# Fitting an antibody to a MerR family regulator

A histidine sits in a loop just ahead of a helix on our target, a bacterial MerR family transcriptional regulator. The starting antibody Fv gathers heavy-chain loops around it, while also reaching a hydrophobic patch and a group of arginines.

Target: MANTHKGKPLFMISVVSEMLDIHPQTLRLYEREGLIVPSRTEGNTRLYSEEDIERLRTILSLTRDLGVNLAGVEVILSMRDKMEQMQRVMMEMMNYIQSHMAREAENAKTNSGSSLVRASKGDLVKAED

Starting antibody: VH: EVQLVQSGAEVKKPGESLKISCKGSGYGFRNDLIGWVRQMPGKGLEWMGIIDINLGLTRYSPSFQGQVTISADKSITTAYLQWSSLKASDTAMYYCARDLGYIAFLYWGQGTLVTVSS VL: DIVMTQTPLSSPVTLGQPASISCRSSQSPVDSDDDVYLSWLQQRPGQPPRLLIYDVSKRASGVPDRFSGSGAGTDFTLKISRVEAEDVGVYYCMQANIDTNTFGGGTKVEIK

Structure prediction before any mutation:
């Protein structure tokens, strides 16, 4: 369960309603349609996260300001979800590459006691010692 | 200053279609919920359903699910109540009301009398 | 489904005397968010309904202070402290929680 500040459910429906100038029943309709899925407490009270608030701001901007219909909103939100997933995968790949390069630099130190310094696209083999 | 103006009275025969309207004006808040209420002659109020005009999302009372269609035209702030085939039992006064959440149904339309007789 | 039961069905009242109308729900109308969306409406003869009380006890704009609402759980009450001639009509409770709105059956207030 994501319990970081990025996904932490912090806001009651009444607060979200006032914050975004949106009717609580509209929030319930959005939930029924699957546009927003707030967390629930053990007492079954809806709590919205910061991410939920951002998603709602996007929906309201698309509908109120740009006149996008339901089908368009669903497509745009789905594309956003996929882009965010791709960003997470890219971050994981970058972390893997970075840790792999750190191990390569350590192995080069251990094997020969010296290293070549190479000027290329950000790859450096540290010279020691 | 907020007004809900409904279309005029209708006299119809069983089997005919009908679409009545509720046009809003003078909104002070971004509240897009319109509800429809039926009142049969000499009877109480019956909730039919609501519509979020912004996205056209609807919720119907179980008694009216499949019996009527609620729709909206956001560009002219108008909600509609529609029958594909009227019955004599549809004879009633129909009201629209604006649902403001914590101040529910502060604004009501004047009513549309629908009479269905053979 | 929530069923709202109003009593009495008819309340003939002497001018200037109090009236009390009860509304009972078949289950608590409290949303899972602890909000209670219980309202009282007045419908004068030949007129559309008018909001009197929202959120159990809050008077709508322009509603005289002789109208008051109270209640909790499944039991709610509308009181008119001194009935006036203009108060003749039918009063409805309404819950707006959960998935659908539901009206009570109505209570007719009339002058004896």
């Amino acid at each position: 369960m994501a319990n970081t500040h990025k996904g932490k459910p912090l806001f009651m429906i009444s607060v979200v309603s006032e914050m975004l100038d949106i009717h609580p029943q509209t929030l319930r309709l959005y939930e029924r349609e699957g546009l927003i899925v707030p967390s629930r407490t053990e007492g079954n009270t809806r709590l919205y996260s910061e991410e939920d608030i951002e998603r709602l701001r996007t929906i309201l901007s698309l509908t109120r300001d740009l006149g996008v219909n339901l089908a368009g909103v669903e497509v745009i939100l789905s594309m956003r979800d996929k882009m965010e997933q791709m960003q997470r995968v890219m971050m994981e790949m970058m972390n893997y590459i970075q840790s792999h390069m750190a191990r390569e630099a350590e192995n080069a130190k251990t094997n020969s006691g010296s290293s070549l310094v190479r000027a290329s696209k950000g790859d450096l083999v540290k010279a020691e010692d | 200053e907020v007004q809900l103006v409904q279309s005029g009275a209708e006299v119809k025969k069983p089997g005919e279609s009908l679409k009545i309207s509720c046009k809003g004006s003078g909104y002070g808040f971004r509240n897009d919920l319109i509800g429809w209420v039926r009142q049969m002659p000499g009877k109480g109020l019956e909730w039919m359903g609501i519509i979020d005009i912004n996205l056209g999302l609807t919720r119907y009372s179980p008694s009216f699910q499949g019996q009527v269609t609620i729709s909206a035209d956001k560009s002219i702030t108008t909600a509609y109540l529609q029958w594909s085939s009227l019955k004599a039992s549809d004879t009633a006064m129909y009201y629209c009301a604006r649902d403001l959440g914590y101040i529910a149904f502060l604004y009501w339309g004047q009513g549309t009398l629908v009479t269905v007789s053979s | 489904d929530i069923v709202m039961t109003q009593t009495p069905l008819s309340s003939p009242v002497t001018l200037g005397q109090p009236a009390s109308i009860s509304c009972r729900s078949s289950q608590s109308p409290v949303d899972s968010d602890d909000d209670v969306y219980l309202s009282w409406l007045q419908q004068r003869p030949g007129q559309p309904p008018r909001l009197l009380i929202y959120d159990v006890s809050k008077r709508a704009s322009g509603v005289p202070d002789r109208f008051s609402g109270s209640g909790a759980g499944t039991d709610f009450t509308l009181k008119i402290s001194r009935v006036e001639a203009e108060d003749v009509g039918v009063y409805y409770c309404m819950q707006a929680n959960i998935d659908t709105n539901t009206f009570g059956g109505g209570t007719k207030v009339e002058i004896k």

All structures here, and all verdicts on binding, are computed rather than measured. Antibody residues are marked heavy or light and numbered sequentially along each chain; unmarked residues belong to the target. Each design mutates the working design, the best so far, and only improvements carry forward.

## Light N101I

Q: Light N101, in CDR-L3, only grazes target Q25. What happens with isoleucine there?

A: Predicted binding is reduced, and no reliable pose emerges. A nonpolar side chain may be a poor neighbour for glutamine.

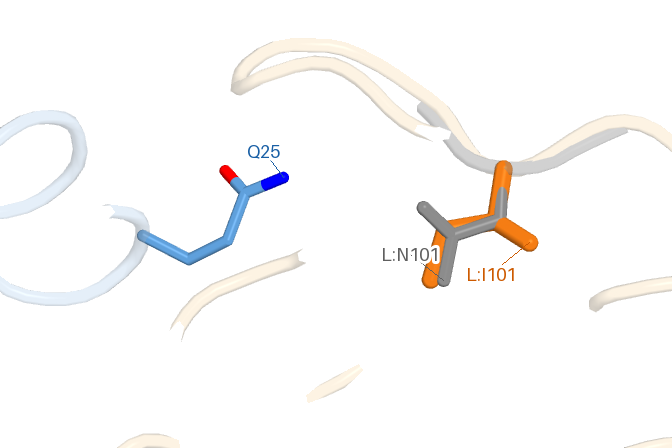
Light N101I overlaid on the earlier pose, with the old side chain gray, the new one orange and target Q25 blue. Throughout, dashed lines are the polar contacts of just the one model drawn; the discussion ignores those that don't recur across predictions.

## Heavy R30T + heavy N54G + light A96S

Q: Heavy R30 rests against R64 despite their like charges. Heavy N54 skims Y30, T63 and R64, and light A96 skims Q25. How does replacing them all fare?

A: The modelled interaction gets weaker. The pose is uncertain, and this design alone cannot assign blame.

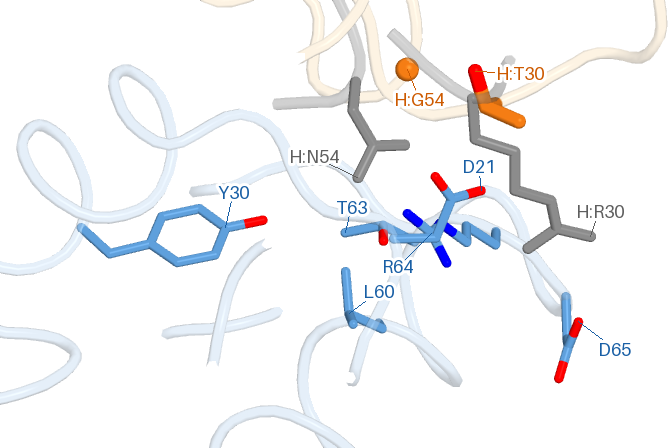
Heavy R30T + heavy N54G near target D21, Y30, T63 and R64.

## Heavy N54Y + heavy L100F + light D33N

Q: Heavy N54 makes only glancing contacts, as does heavy L100 with H23. Light D33 touches I13 and forms salt bridges with R28 and R46. What do two aromatic rings and an amide do?

A: They reduce predicted binding and leave no dependable pose. Losing the charge facing the arginines could be responsible, as could the added bulk.

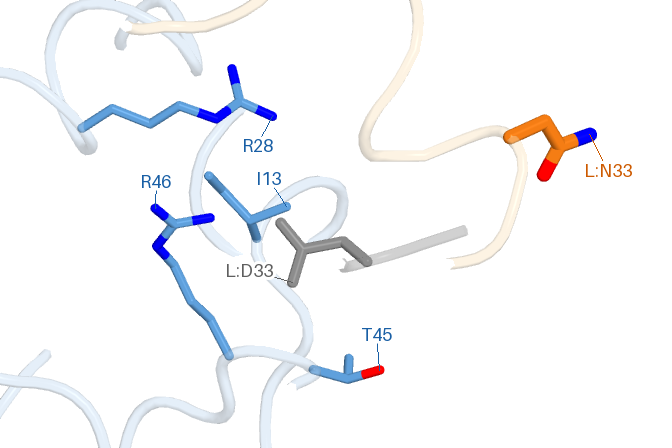
Light D33N overlaid on the earlier pose, with target I13, R28, T45 and R46.

## Heavy L33D

Q: Heavy L33, in CDR-H1, lies against H23 and Q25. Does aspartate suit these polar neighbours?

A: Predicted binding is reduced. The pose is unresolved, but burying a charge where leucine sat may cost more than it returns.

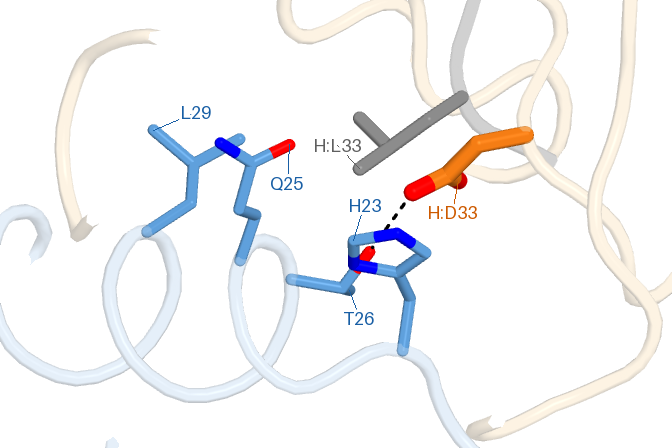
Heavy L33D with target H23, Q25, T26 and L29.

## Heavy N54G

Q: Heavy N54, in CDR-H2, brushes Y30, T63 and R64. What does glycine do on its own?

A: The modelled interaction weakens, with no trustworthy pose. Such faint contacts hardly explain it; glycine may loosen the loop.

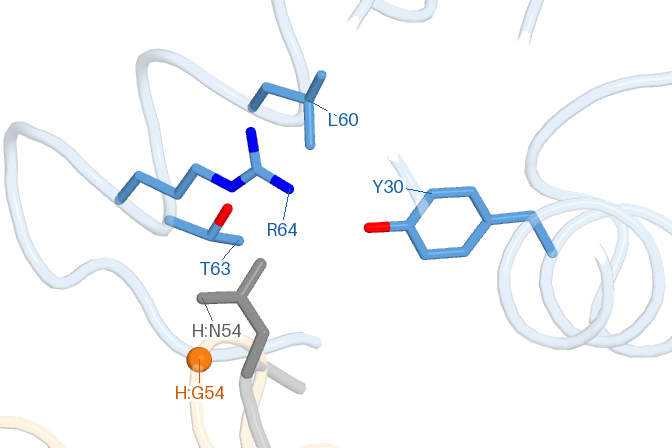
Heavy N54G with target Y30, L60, T63 and R64.

## Heavy L100A

Q: Heavy L100, in CDR-H3, scarcely reaches H23. What if it shrinks to alanine?

A: Predicted binding is about unchanged, so leucine stays. Alanine makes no lasting contact, while heavy K74 gains hydrogen bonds to the G67 and V68 backbone. The leucine side chain seems to contribute little.

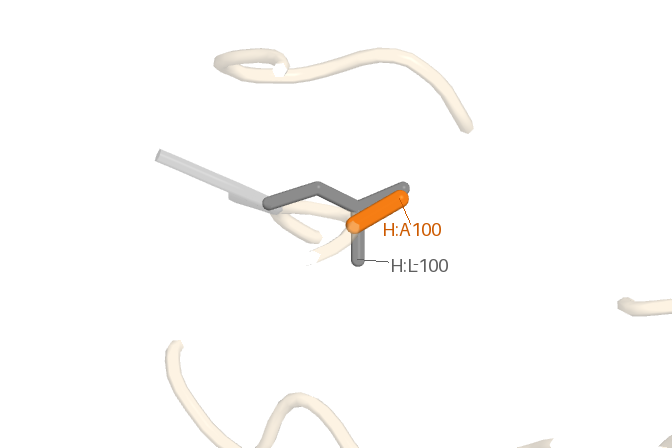
Heavy L100A, with the old binder overlaid on the new pose and no target residue close enough to draw.

## Heavy D52E

Q: Heavy D52, in CDR-H2, sits at the edge of contact with T26, L29 and Y30. What does a longer acid do?

A: Predicted binding is improved, and this becomes the working design. Glutamate settles against T26, probably thanks to its extra reach. The light N97 backbone gains a hydrogen bond to Q25, although heavy L33 leaves Q25 and light D33 loses its bridge to R28.

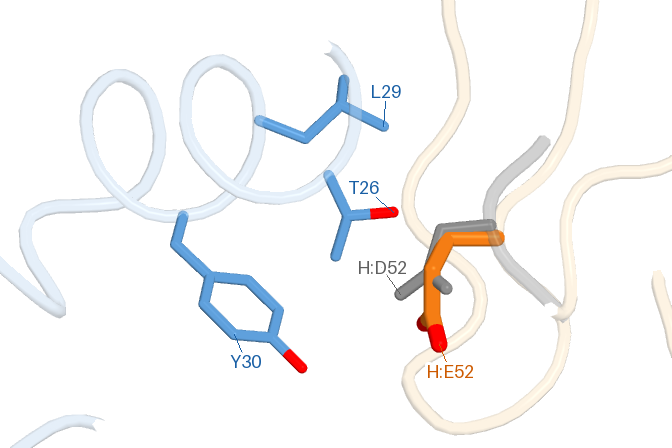
Heavy D52E with target T26, L29 and Y30.

## Heavy L55I

Q: Heavy L55, in CDR-H2, nestles among Y30, T63 and L70. How does its isomer compare?

A: The modelled interaction gets weaker. Isoleucine touches the same residues and light S32 gains hydrogen bonds, but heavy R30 loses its packing against D21 and its backbone bond to R64. Branching nearer the backbone may shift the fit.

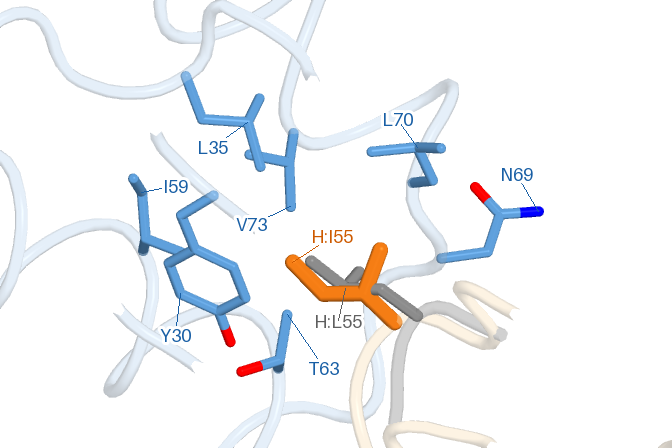
Heavy L55I among target Y30, L35, T63 and L70.

## Heavy R30Q

Q: Heavy R30, in CDR-H1, now forms a salt bridge with D21 and a backbone hydrogen bond to R64, leaning on both. What if it becomes glutamine?

A: Predicted binding is essentially unchanged, and the mutation is set aside. Glutamine holds no steady contact. Relief from R64's repulsion may offset the lost bridge.

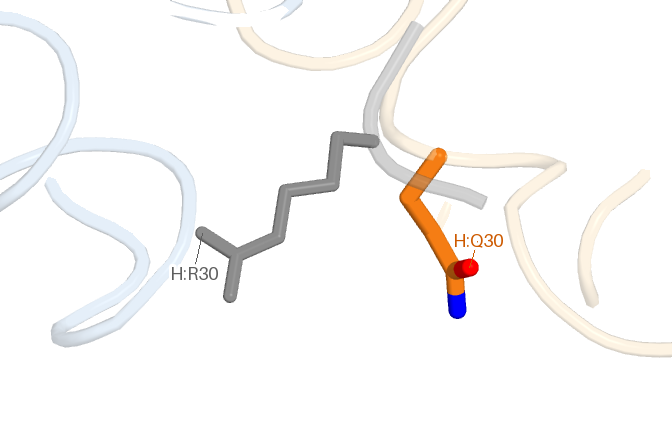
Heavy R30Q, with the old binder overlaid on the new pose and no target residue in drawing range.

## Heavy R30T + heavy N31D + light S32D

Q: Heavy R30 spans D21 and R64, heavy N31 grazes D21 through H23, and light S32 hydrogen-bonds to T45. What does a more negative surface do?

A: The modelled interaction holds about level, so the working design stands. Heavy T30 hydrogen-bonds to D21, heavy D31 to T26 and the H23 backbone, and the light D32 backbone to T45. Light N97 loses its bond to Q25. Gains and losses may cancel.

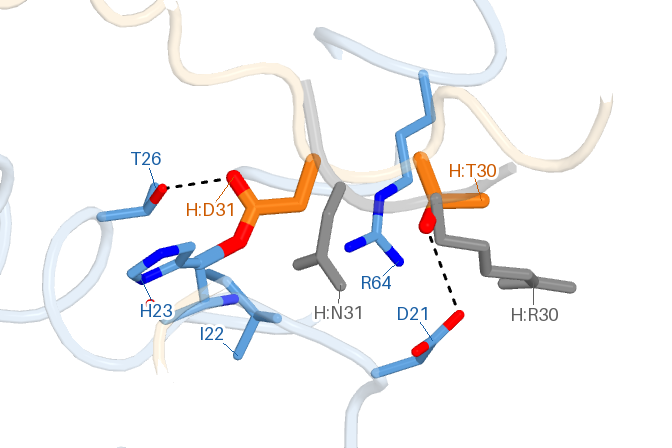
Heavy R30T + heavy N31D with target D21, H23, T26 and R64.

## Heavy R30N + heavy L55Q + heavy D99T

Q: Heavy R30 pairs with D21, heavy L55 covers Y30, T63 and L70, and heavy D99 hydrogen-bonds to H23. How do neutral polar replacements fare?

A: Predicted binding is reduced, despite new hydrogen bonds elsewhere. Heavy Q55 bonds to the V68 and L70 backbone but leaves Y30 and T63. Heavy T99 touches H23 without bonding, and heavy N30 only brushes R64. Lost hydrophobic packing is a plausible cause, though not isolated here.

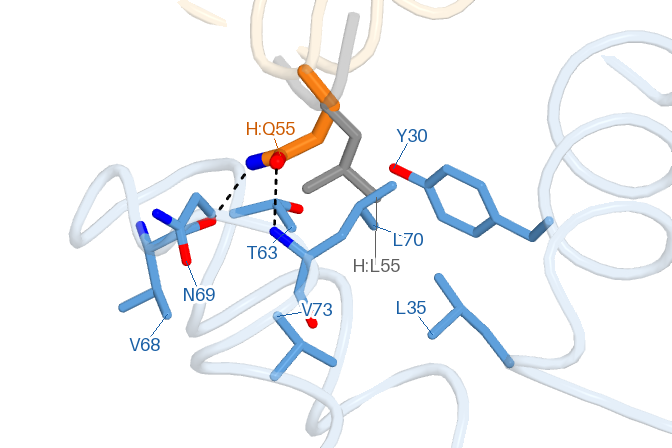
Heavy L55Q with target Y30, T63, V68, N69 and L70.

## Heavy L55V

Q: Valine keeps heavy L55's hydrophobic character beside Y30, T63 and L70, with one carbon fewer. What follows?

A: The modelled interaction gets far weaker, and no convincing pose remains. Valine branches early, like isoleucine, and is probably also too short to fill the patch.

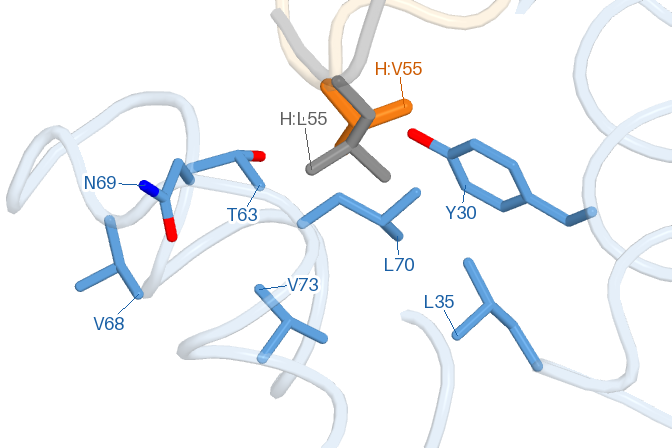
Heavy L55V with target Y30, T63, L70 and V73.

## Heavy L57K

Q: Heavy L57, in CDR-H2, lies across L29, Y30 and E33. What does lysine do next to that glutamate?

A: Predicted binding is sharply reduced, with no reliable pose. Any attraction to E33 seems outweighed by placing a charge against L29 and Y30.

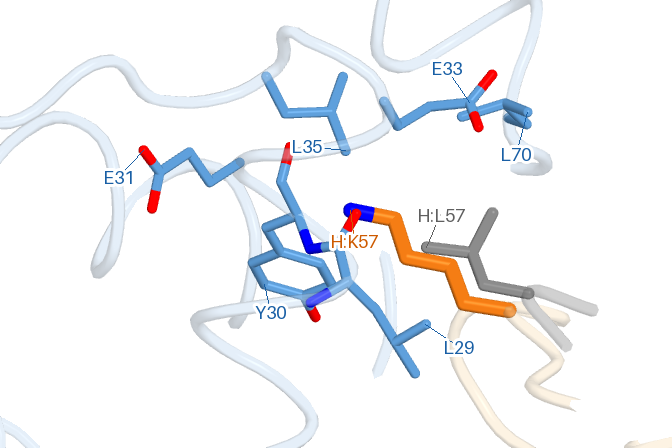
Heavy L57K overlaid on the earlier pose, with target L29, Y30, E33 and L70.

## Light I98E

Q: Light I98, in CDR-L3, leans on R28. How does glutamate compare?

A: The modelled interaction gets stronger, and the mutation joins the working design. Light E98 still touches R28 and adds a salt bridge to R46, while light D33 regains its bridge to R28. Complementary charge is the likely reason.

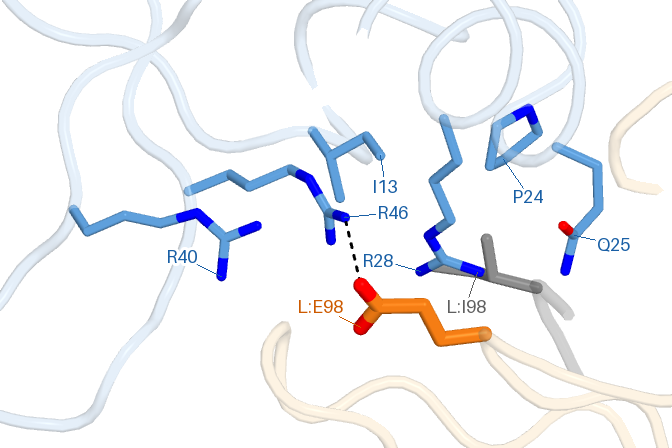
Light I98E with target R28, R40 and R46.

## Heavy D99N + heavy Y102R + light V30L

Q: Heavy D99 hydrogen-bonds to H23, while heavy Y102, also in CDR-H3, and light V30 have no steady target contact. What comes of changing them together?

A: Predicted binding is improved, and all three carry forward. Heavy R102 lies along S17 and E18, its backbone bonding to D21. Heavy N99 just grazes H23, and light L30 stays out of contact. Heavy D32 and heavy L33 engage T26, and heavy F29 meets R64, while light S32 and light D33 lose contacts with T45 and R46. The arginine's reach may help, but no mutation can be credited alone.

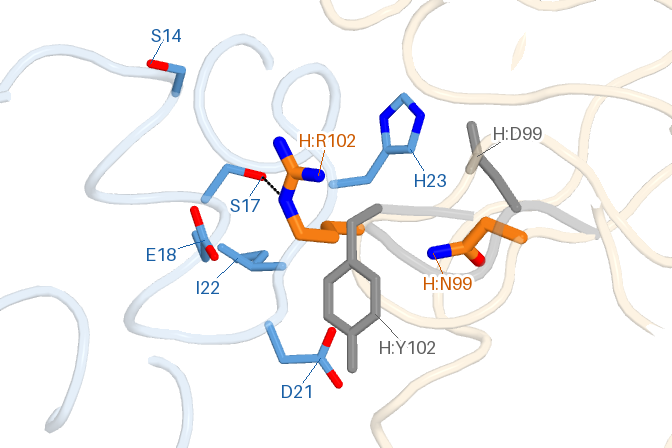
Heavy D99N + heavy Y102R, with the old binder overlaid on the new pose, near target S17, E18, D21 and H23.

## Heavy L33D + heavy T58L + light Y37V

Q: Heavy L33 now presses against H23 and T26, heavy T58 skims L29, and light Y37 rests on P24. How does this combination fare?

A: The modelled interaction weakens. Heavy D33 hydrogen-bonds to T26 but leaves H23, and heavy D32 loses its own bond to T26. Light V37 scarcely reaches P24, and heavy L58 still only skims L29. Lost packing may be the cause, consistent with heavy L33D alone.

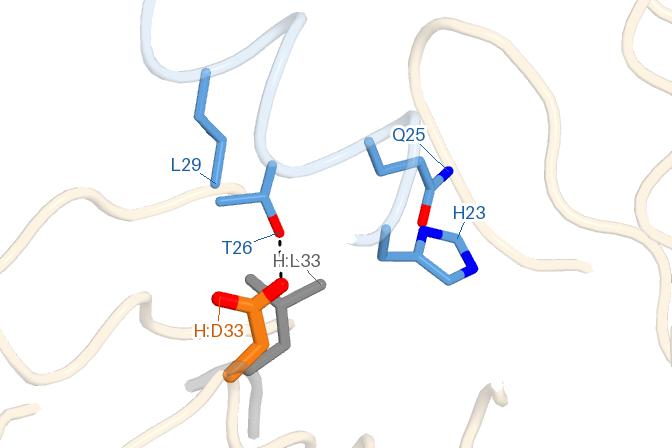
Heavy L33D beside target H23, Q25, T26 and L29.

## Heavy F29Y

Q: Heavy F29, in CDR-H1, touches R64 and hydrogen-bonds to it through the backbone. What does adding a hydroxyl do?

A: Predicted binding is roughly unchanged, so phenylalanine stays. Tyrosine makes no lasting contact, while light S32 regains its backbone bond to T45. The R64 contact appears dispensable.

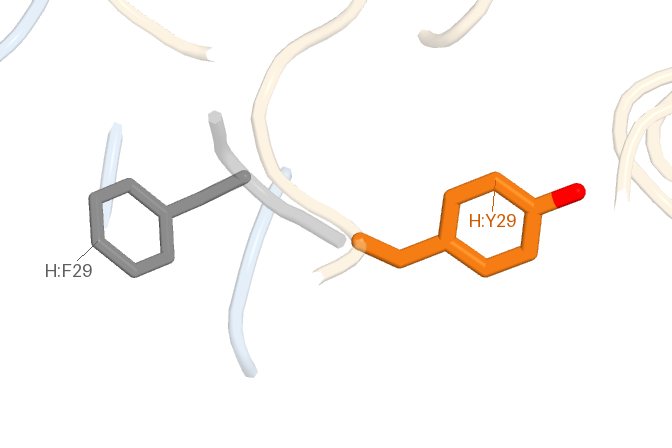
Heavy F29Y, with the old binder overlaid on the new pose and no target residue near enough to show.

## The final design

The best design carries heavy D52E + heavy D99N + heavy Y102R + light V30L + light I98E. Its predicted binding is greatly improved over the start, with moderate confidence in the modelled interface.

Final antibody: VH: EVQLVQSGAEVKKPGESLKISCKGSGYGFRNDLIGWVRQMPGKGLEWMGIIEINLGLTRYSPSFQGQVTISADKSITTAYLQWSSLKASDTAMYYCARNLGRIAFLYWGQGTLVTVSS VL: DIVMTQTPLSSPVTLGQPASISCRSSQSPLDSDDDVYLSWLQQRPGQPPRLLIYDVSKRASGVPDRFSGSGAGTDFTLKISRVEAEDVGVYYCMQANEDTNTFGGGTKVEIK

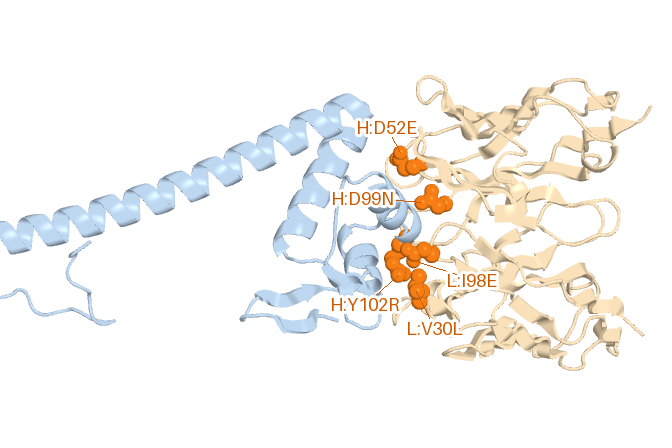
The final complex, with the target pale blue, the binder pale orange and the mutated side chains as orange spheres.

## What this target wants

The predictions favor leucines at heavy 55 and heavy 57, covering the patch around Y30 and L70. Near H23 and T26, they favor leucine at heavy 33 and glutamate over aspartate at heavy 52. Facing R28 and R46 they favor acids, supplied in the final model by light D31 and light E98. Arginine at heavy 102 extends the interface to S17 and E18, though it is supported only alongside its companion mutations.

Heavy positions 29, 30 and 100 tolerate some change. The predictions argue against early-branching side chains at heavy 55, lysine at heavy 57, aspartate at heavy 33, glycine at heavy 54, and isoleucine in place of light N101, which ends up hydrogen-bonded to Q25.